# Designing a nanobody against a Gluconobacter GH32 C-terminal domain-containing protein

Target sequence: MAWKLPDSVADCTDFADAVLELQLIIGPDGDVAVLTVAATEDGMFGTEILYDPTRRELVVDRSRSGVLVPDTTFTTRHVAPLSPQDGVVRLRVIVDRSSVEIFAADGLVRMTEVVFPPPHATTVTLGSYAGSACFRSVKARWFR

Starting nanobody, numbered sequentially along the chain: EVQLVESGGGLVQAGGSLRLSCVASGINIEDYPMAWYRQPPGNERDWVATIRYDMTFYADSVKGRFTVSRDNAKNTLYLQMNSLEPEDTATYYCWDRDNNIWGQGTLVTVSS

Here is the predicted structure of the unmutated complex.
Amino acid sequence: MAWKLPDSVADCTDFADAVLELQLIIGPDGDVAVLTVAATEDGMFGTEILYDPTRRELVVDRSRSGVLVPDTTFTTRHVAPLSPQDGVVRLRVIVDRSSVEIFAADGLVRMTEVVFPPPHATTVTLGSYAGSACFRSVKARWFR
Amino acid sequence: EVQLVESGGGLVQAGGSLRLSCVASGINIEDYPMAWYRQPPGNERDWVATIRYDMTFYADSVKGRFTVSRDNAKNTLYLQMNSLEPEDTATYYCWDRDNNIWGQGTLVTVSS
């Protein structure tokens, strides 16, 4: 399942900022959920936010977010422990032209990434390794 | 050494079907984006389809007619093309974004 972020603000602003809120329902099969933000419509670029319920880890991987700056010493993958509550992981993600911020566990888990998306990378996609991850209460809103 | 080899192209009448294959060696295709592009005669390469994990992405011009898939045991990417139109005439390439490797292409010609 994929949504595009609205691009109707092009007449008044240079880019679109978004806040995404969603719940990931942990299924019995341990499938890895994949949320991709600041993504291109062709699926080739984006910042990946993954939840692995077997490892109980939240992962942010920016290695495919766009063209990296010539100095490639940046760590591209960050991992934080995150246990579900009542079988649910709640995420809030703030997407900006050059950054992605992820909040989980009511802000007790926070990850911030500097990203370099290609032009027009305004797509959000929801998927999984095996096709069985479940997302609900997905909300997107613009700010700034 | 990474290699991608496309096959399955040919001449087909409009409305027909073809299945293209891209056999990879030197890489494992299962976990990362793989894509099909096409270059119509005298034109730039255009994106056709992408597969990444369980997700598939299609250019608007091929949605509903083309299906990208892969067989991880054979390390092979596929493009099933149905309801072909003369505008689908092109050389088709598979692309590994992570290594920036292209295949040599397979020609598809759709006659009216």
């Amino acid at each position: 399942m994929a949504w595009k972020l609205p691009d109707s603000v092009a007449d008044c602003t240079d880019f679109a900022d978004a806040v995404l809120e969603l719940q990931l329902i942990i299924g019995p099969d341990g499938d890895v959920a994949v949320l991709t933000v600041a993504a291109t419509e062709d699926g080739m670029f984006g910042t990946e936010i993954l939840y692995d319920p077997t490892r109980r880890e939240l992962v942010v991987d920016r290695s495919r977010s766009g063209v990296l700056v010539p100095d490639t010493t940046f760590t591209t993958r960050h991992v934080a422990p995150l246990s579900p509550q009542d079988g649910v992981v709640r995420l809030r993600v703030i997407v900006d032209r050059s950054s992605v911020e992820i909040f989980a566990a009511d802000g007790l888990v926070r990850m911030t990434e500097v990203v370099f998306p290609p032009p027009h990378a305004t797509t959000v996609t929801l998927g999984s390794y095996a096709g069985s991850a479940c997302f609900r209460s997905v909300k997107a809103r613009w700010f700034r | 050494e990474v290699q991608l080899v496309e096959s399955g192209g040919g001449l087909v009448q409009a409305g027909g079907s073809l299945r293209l294959s891209c056999v990879a060696s030197g890489i494992n295709i299962e976990d990362y984006p793989m894509a099909w592009y096409r270059q119509p005669p005298g034109n730039e390469r255009d994106w056709v389809a992408t597969i990444r994990y369980d997700m598939t992405f299609y250019a608007d011009s091929v949605k509903g007619r083309f299906t990208v898939s892969r067989d991880n045991a054979k390390n092979t990417l596929y493009l099933q093309m149905n309801s072909l139109e003369p505008e689908d005439t092109a050389t088709y390439y598979c692309w590994d974004r992570d290594n920036n490797i292209w295949g040599q292409g397979t020609l598809v010609t759709v006659s009216s």

All structures and binding outcomes here are computed, not measured.

## Round 1: Asp54→Ser

Problem: The binder's Asp54, in CDR2, hydrogen-bonds to target Ser128 and rests against Gly131. Does Asp54→Ser gain binding over the starting design?

Solution: Yes, a gain is predicted, making this the incumbent, or best design so far. Serine keeps the bonds to Ser128's backbone, adds one to Gly131's and touches Ala130. A small hydroxyl probably fits this loop better than a carboxylate.

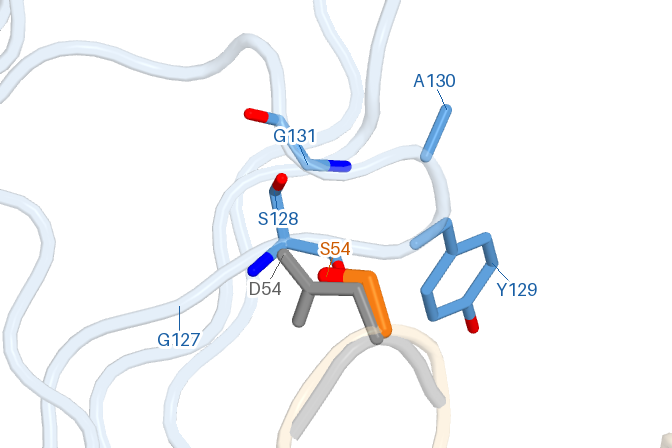
Asp54→Ser beside target Ser128, Ala130 and Gly131, with the old side chain gray, the new one orange and target residues blue. Here and below, any dashes link polar atoms that lie close in one sampled model; some don't hold up in repeat predictions, and the text doesn't count them.

## Round 2: Tyr53→Phe

Problem: CDR2's Tyr53 lies against target Val34 and Tyr129 and hydrogen-bonds to Glu48. Does Tyr53→Phe make a weaker or stronger partner?

Solution: Apparently neither, by prediction, so tyrosine stays. Phenylalanine loses Glu48 but keeps Val34 and Tyr129, suggesting that the ring matters more than its hydroxyl.

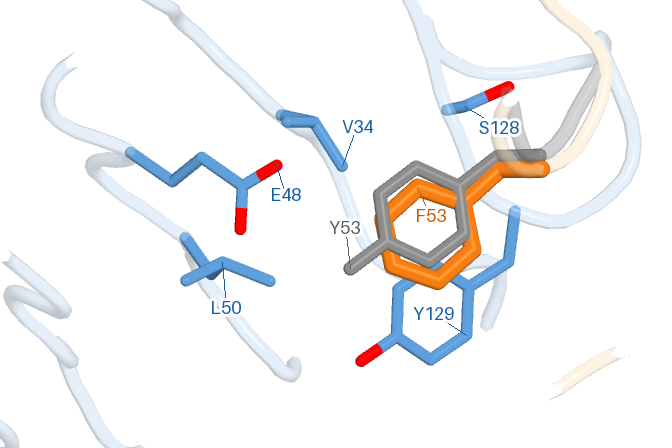
Tyr53→Phe with target Val34, Glu48 and Tyr129.

## Round 3: Thr50→Asp

Problem: CDR2's Thr50 hydrogen-bonds to the backbone of target Asp42 and touches Met44. Say what Thr50→Asp does to the interaction.

Solution: It loosens the modelled interaction greatly, and no reliable binding position emerges. A negative charge beside Asp42 and the nonpolar Met44 is a plausible cause.

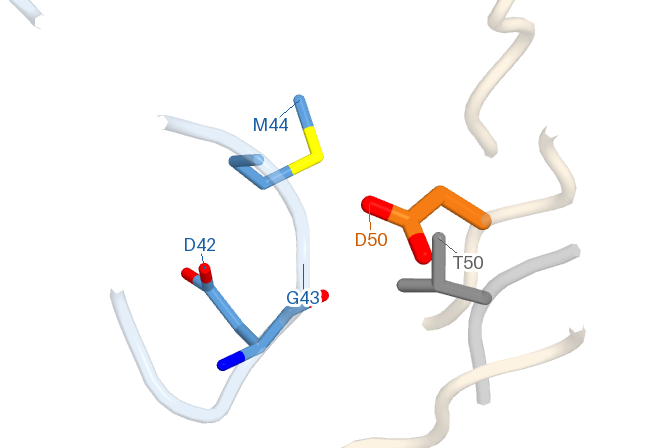
Thr50→Asp with target Asp42, Gly43 and Met44.

## Round 4: Ser54→Phe

Problem: The binder's Ser54 bonds to the backbone of target Ser128 and Gly131. Is Ser54→Phe cause for concern or for confidence?

Solution: Concern: binding is predicted to worsen sharply. Phenylalanine touches Ala130 and Gly131 but makes none of serine's hydrogen bonds, probably because its bulk keeps the backbones apart.

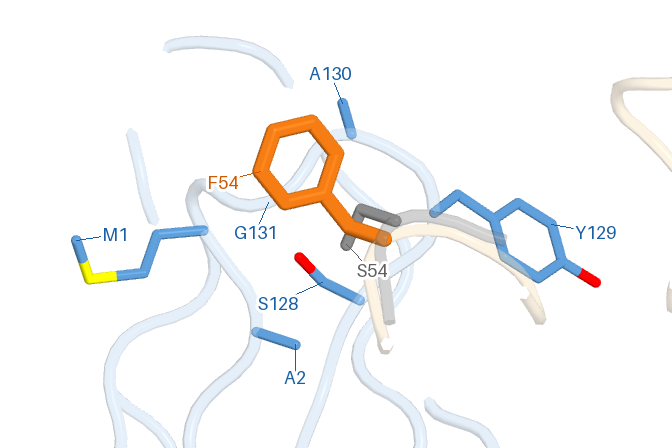
Ser54→Phe with target Ser128, Ala130 and Gly131.

## Round 5: Phe57→Val and Asp98→Leu

Problem: CDR2's Phe57 covers target Asp42, Gly43 and Thr125, while CDR3's Asp98 forms a salt bridge with Arg64. Claim: Phe57→Val with Asp98→Leu beats the incumbent. Agree or disagree?

Solution: Disagree; predicted binding is worse. Valine only grazes target residues 41–43, and leucine finds no lasting contact. Either the lost packing or the lost charge pair could be responsible.

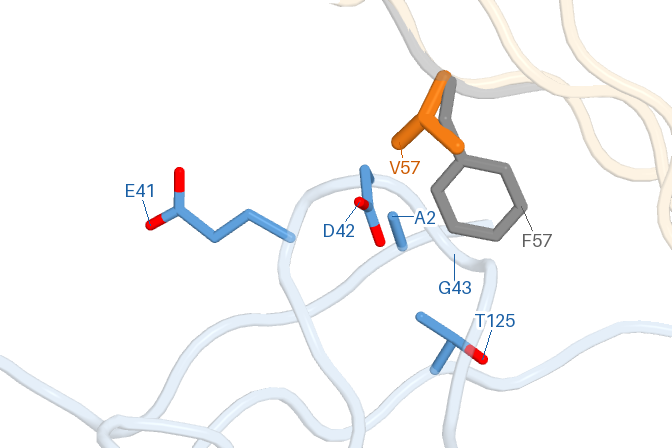
Phe57→Val with target Glu41, Asp42, Gly43 and Thr125.

## Round 6: Tyr32→Asp

Problem: CDR1's Tyr32 just brushes target Arg64. Were the binder to carry Tyr32→Asp, how would it fare?

Solution: It is predicted to fare better and becomes the incumbent. Aspartate also only brushes Arg64, though the binder's Tyr53 gains a hydrogen bond to that arginine. Longer-range charge attraction may help, but direct contact at position 32 does not explain the gain.

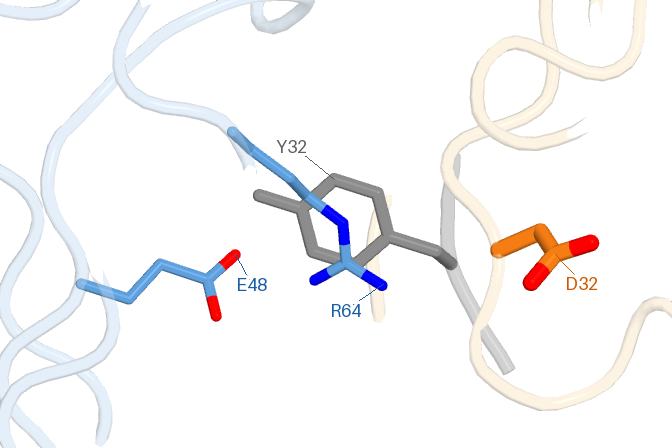
Tyr32→Asp with target Glu48 and Arg64.

## Round 7: Pro33→Leu and Arg97→Asn

Problem: CDR1's Pro33 touches target Arg64. CDR3's Arg97 lies against Met44, Phe45 and Arg64 and bonds to Met44's backbone. Is Pro33→Leu with Arg97→Asn a gain-of-binding variant?

Solution: Yes, it gains predicted binding, and both mutations enter the incumbent. Leucine reaches Met44 as well as Arg64, while asparagine keeps only faint contact with Arg64. Added nonpolar packing and one less positive charge near Arg64 may each help; this round cannot separate them.

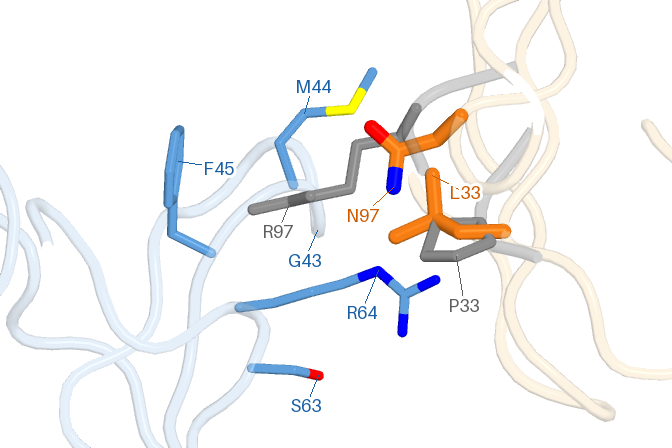
Pro33→Leu and Arg97→Asn with target Met44, Phe45 and Arg64.

## Round 8: Arg52→Phe and Ser54→Arg

Problem: CDR2's Arg52 forms a salt bridge with target Glu48, near the like-charged Arg64. Ser54 bonds to the backbone of Ser128, Tyr129 and Gly131. Do Arg52→Phe and Ser54→Arg together make a weaker or stronger partner?

Solution: Much weaker, the prediction indicates, with no dependable placement on the target. Phenylalanine cannot pair with Glu48, and arginine may crowd the loop, so either could be at fault.

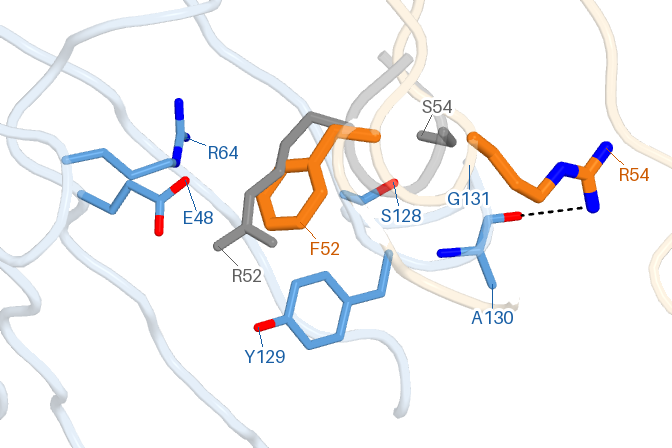
Arg52→Phe and Ser54→Arg with target Glu48, Arg64 and residues 128–131.

## Round 9: Tyr53→Ile

Problem: The binder's Tyr53 now rests on target Val34 and Tyr129. Say what Tyr53→Ile does to the interaction.

Solution: It is predicted to loosen it severely. Isoleucine touches only Tyr129, and neighboring Ser54 loses its backbone pairing with Ser128 and Tyr129. Since phenylalanine was tolerated, an aromatic ring seems to hold this part of CDR2 in place.

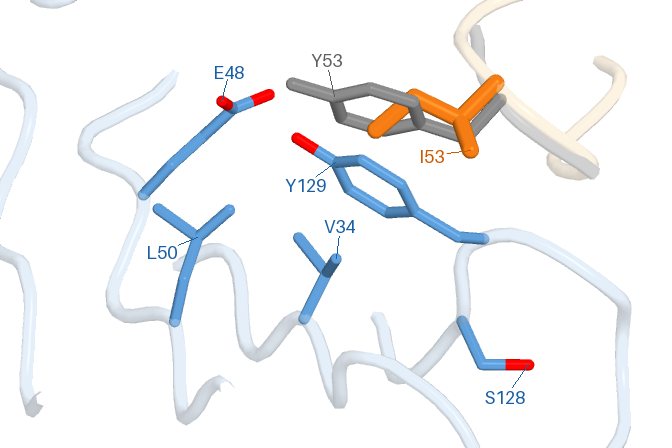
Tyr53→Ile with target Val34, Ser128 and Tyr129.

## Round 10: Ser54→Asn and Phe57→Tyr

Problem: The binder's Ser54 grips the target's 128–131 loop, and Phe57 lies over Asp42 and Gly43. Should Ser54→Asn with Phe57→Tyr worry or encourage a designer?

Solution: It should worry one, as computed binding declines. Tyrosine keeps the ring's contacts and adds Thr125, while asparagine loses the bonds to Tyr129 and Gly131. That points toward asparagine without isolating it.

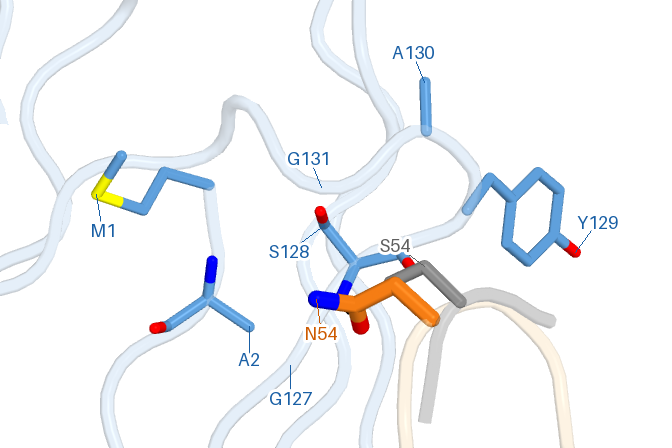
Ser54→Asn with target Ser128, Tyr129, Ala130 and Gly131.

## Round 11: Arg52→Gly

Problem: The binder's Arg52 sits close to both target Glu48 and Arg64. Claim: Arg52→Gly gives a better binder than the incumbent. Agree or disagree?

Solution: Disagree; it is predicted to bind far worse, and its position becomes uncertain. The lost salt bridge with Glu48 apparently outweighs any relief of repulsion from Arg64.

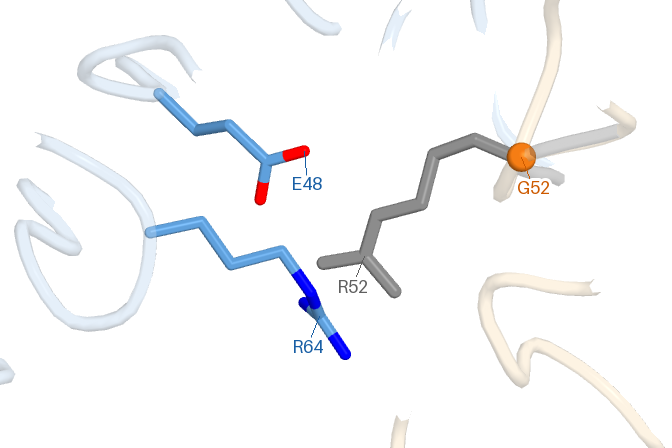
Arg52→Gly, overlaid on the earlier design's pose, with target Glu48 and Arg64.

## Round 12: Arg52→Tyr

Problem: The binder's Arg52 offers target Glu48 a long, charged side chain. With Arg52→Tyr, how would the binder fare?

Solution: Far worse than the incumbent, by prediction, again without a trustworthy pose. Bulk and a hydroxyl seem unable to replace the positive charge.

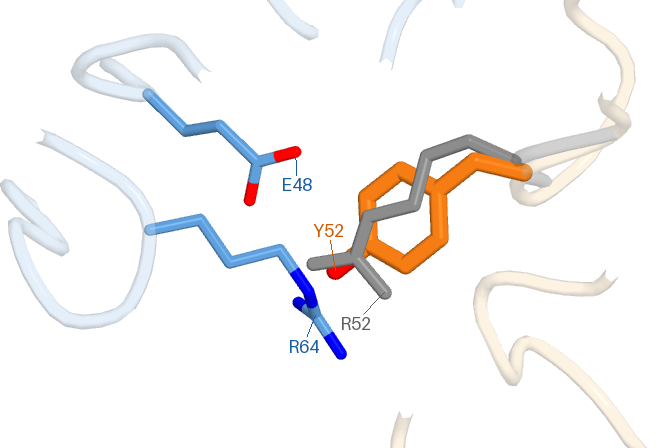
Arg52→Tyr, overlaid on the earlier design's pose, with target Glu48 and Arg64.

## Round 13: Leu33→Pro and Ser54→Asn

Problem: The binder's Leu33 contacts target Met44 and Arg64, and Ser54 bonds along the 128–131 loop. Does Leu33→Pro with Ser54→Asn gain binding?

Solution: No, it loses predicted binding. Proline gives up Met44, and asparagine bonds to Ser128 and Gly131 but loses Tyr129 and Ala130. Both variants containing Asn54 fall short, though each carries another mutation.

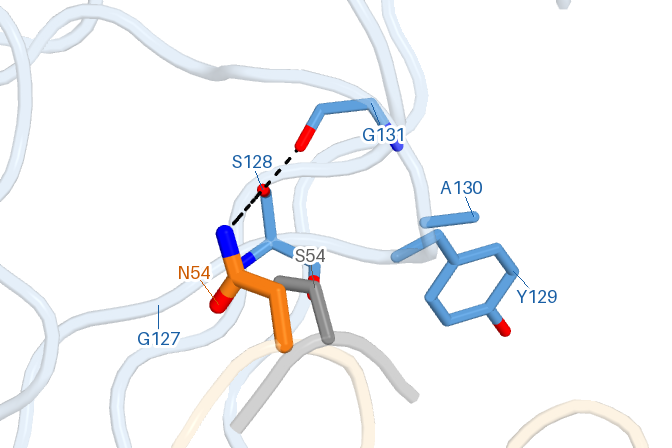
Ser54→Asn with target residues Gly127 through Gly131.

## Round 14: Asp98→Trp

Problem: The binder's Asp98 pairs with target Arg64. Is the Asp98→Trp variant a weaker or stronger partner?

Solution: Weaker, according to the prediction. Tryptophan, like leucine earlier, makes no persistent target contact, which suggests that the salt bridge is this position's contribution.

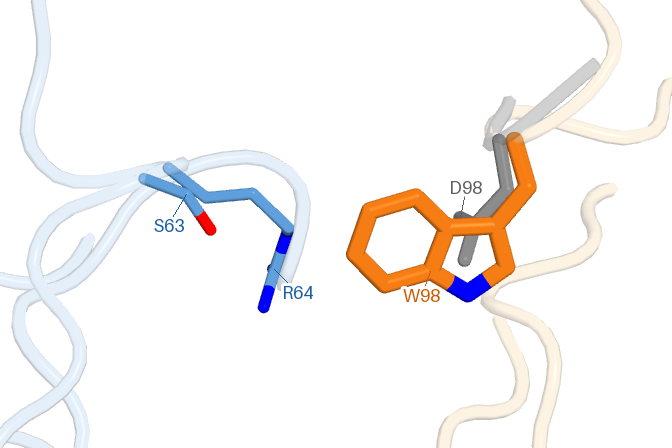
Asp98→Trp with target Ser63 and Arg64.

## Round 15: Arg52→Asn

Problem: The binder's Arg52 complements the charge of target Glu48 but shares that of Arg64. Say what Arg52→Asn does to the interaction.

Solution: It loosens the computed interaction drastically. Asparagine hydrogen-bonds to both residues, but the binder shifts, and Ser54 loses its hold on Tyr129, Ala130 and Gly131. Arginine's reach and charge probably position the whole loop.

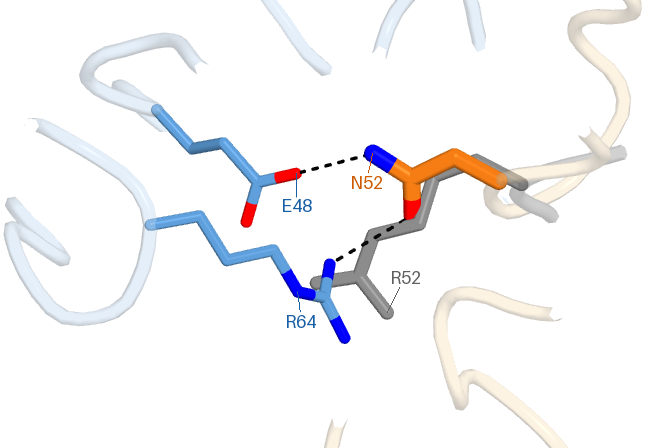
Arg52→Asn with target Glu48 and Arg64.

## Round 16: Phe57→Thr

Problem: The binder's Phe57 lies against target Asp42 and Gly43. Is Phe57→Thr grounds for worry or for optimism?

Solution: Worry: binding is expected to worsen greatly. Threonine touches Asp42 and bonds to Glu41's backbone but leaves Gly43. Glycine exposes a flat stretch of backbone, which a ring probably covers better than threonine or valine can.

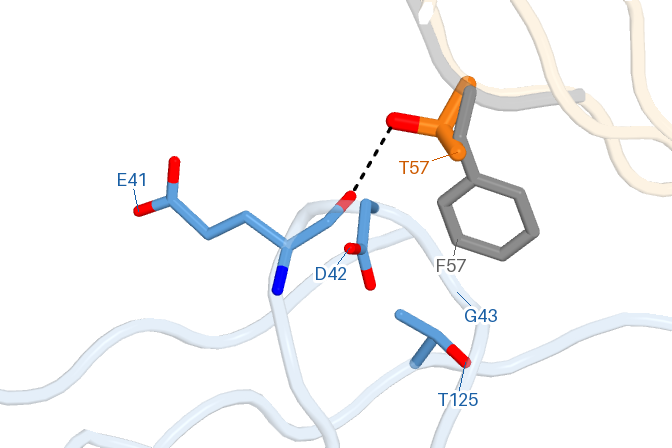
Phe57→Thr with target Glu41, Asp42 and Gly43.

## Round 17: Leu33→Ile

Problem: The binder's Leu33 spans target Met44 and Arg64. Claim: Leu33→Ile improves on the incumbent. Agree or disagree?

Solution: Disagree; modelled binding is worse. Isoleucine touches the same residues, but the binder's framework Tyr37 loses contact with Met44. Branching nearer the backbone may disturb the fit, though the contacts leave this uncertain.

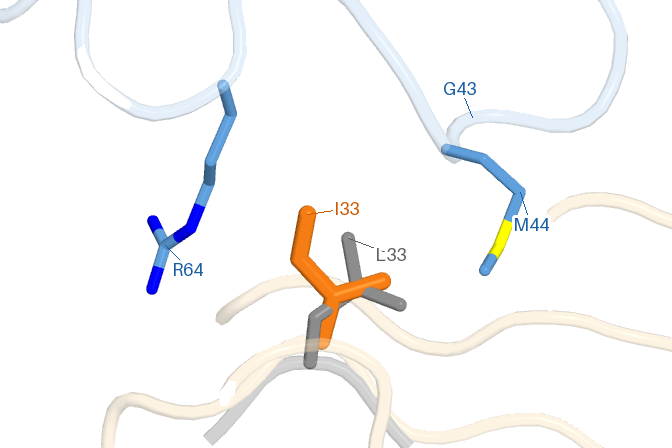
Leu33→Ile with target Gly43, Met44 and Arg64.

## The final design and what this target wants

The best design comes from round 7 and carries Tyr32→Asp, Pro33→Leu, Asp54→Ser and Arg97→Asn. It is predicted to bind far better than the start, with a confidently modelled interface.

Final sequence: EVQLVESGGGLVQAGGSLRLSCVASGINIEDDLMAWYRQPPGNERDWVATIRYSMTFYADSVKGRFTVSRDNAKNTLYLQMNSLEPEDTATYYCWDNDNNIWGQGTLVTVSS

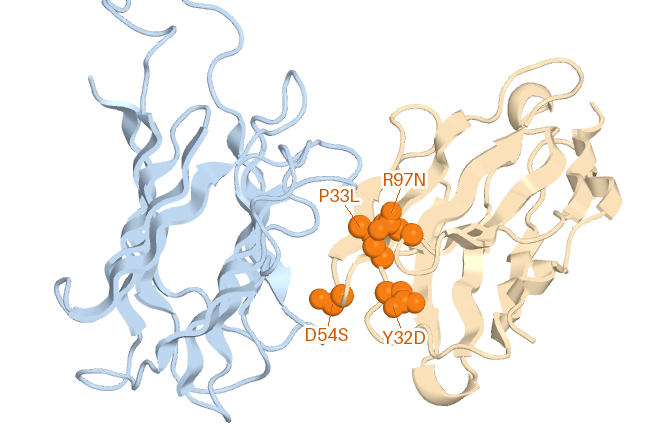
The final complex, with the target pale blue, the binder pale orange and side chains that differ from the start as orange spheres.

The predictions favor an interface built on CDR2: Thr50 bonding to target Asp42's backbone, Arg52 pairing with Glu48, an aromatic residue at 53 against Val34 and Tyr129, a small serine at 54 along the 128–131 backbone, and a ring at 57 over Asp42 and Gly43.

Around target Met44, they favor leucine at binder position 33, alongside Tyr37 and Trp95. Near target Arg64, they favor aspartate at 32 and 98, with Asn97 supported only in combination with Leu33.

They disfavor replacing Arg52, putting a negative charge at 50, adding bulk at 54, removing the rings at 53 or 57, swapping Leu33 for isoleucine, and trading Asp98's salt bridge for a hydrophobic side chain.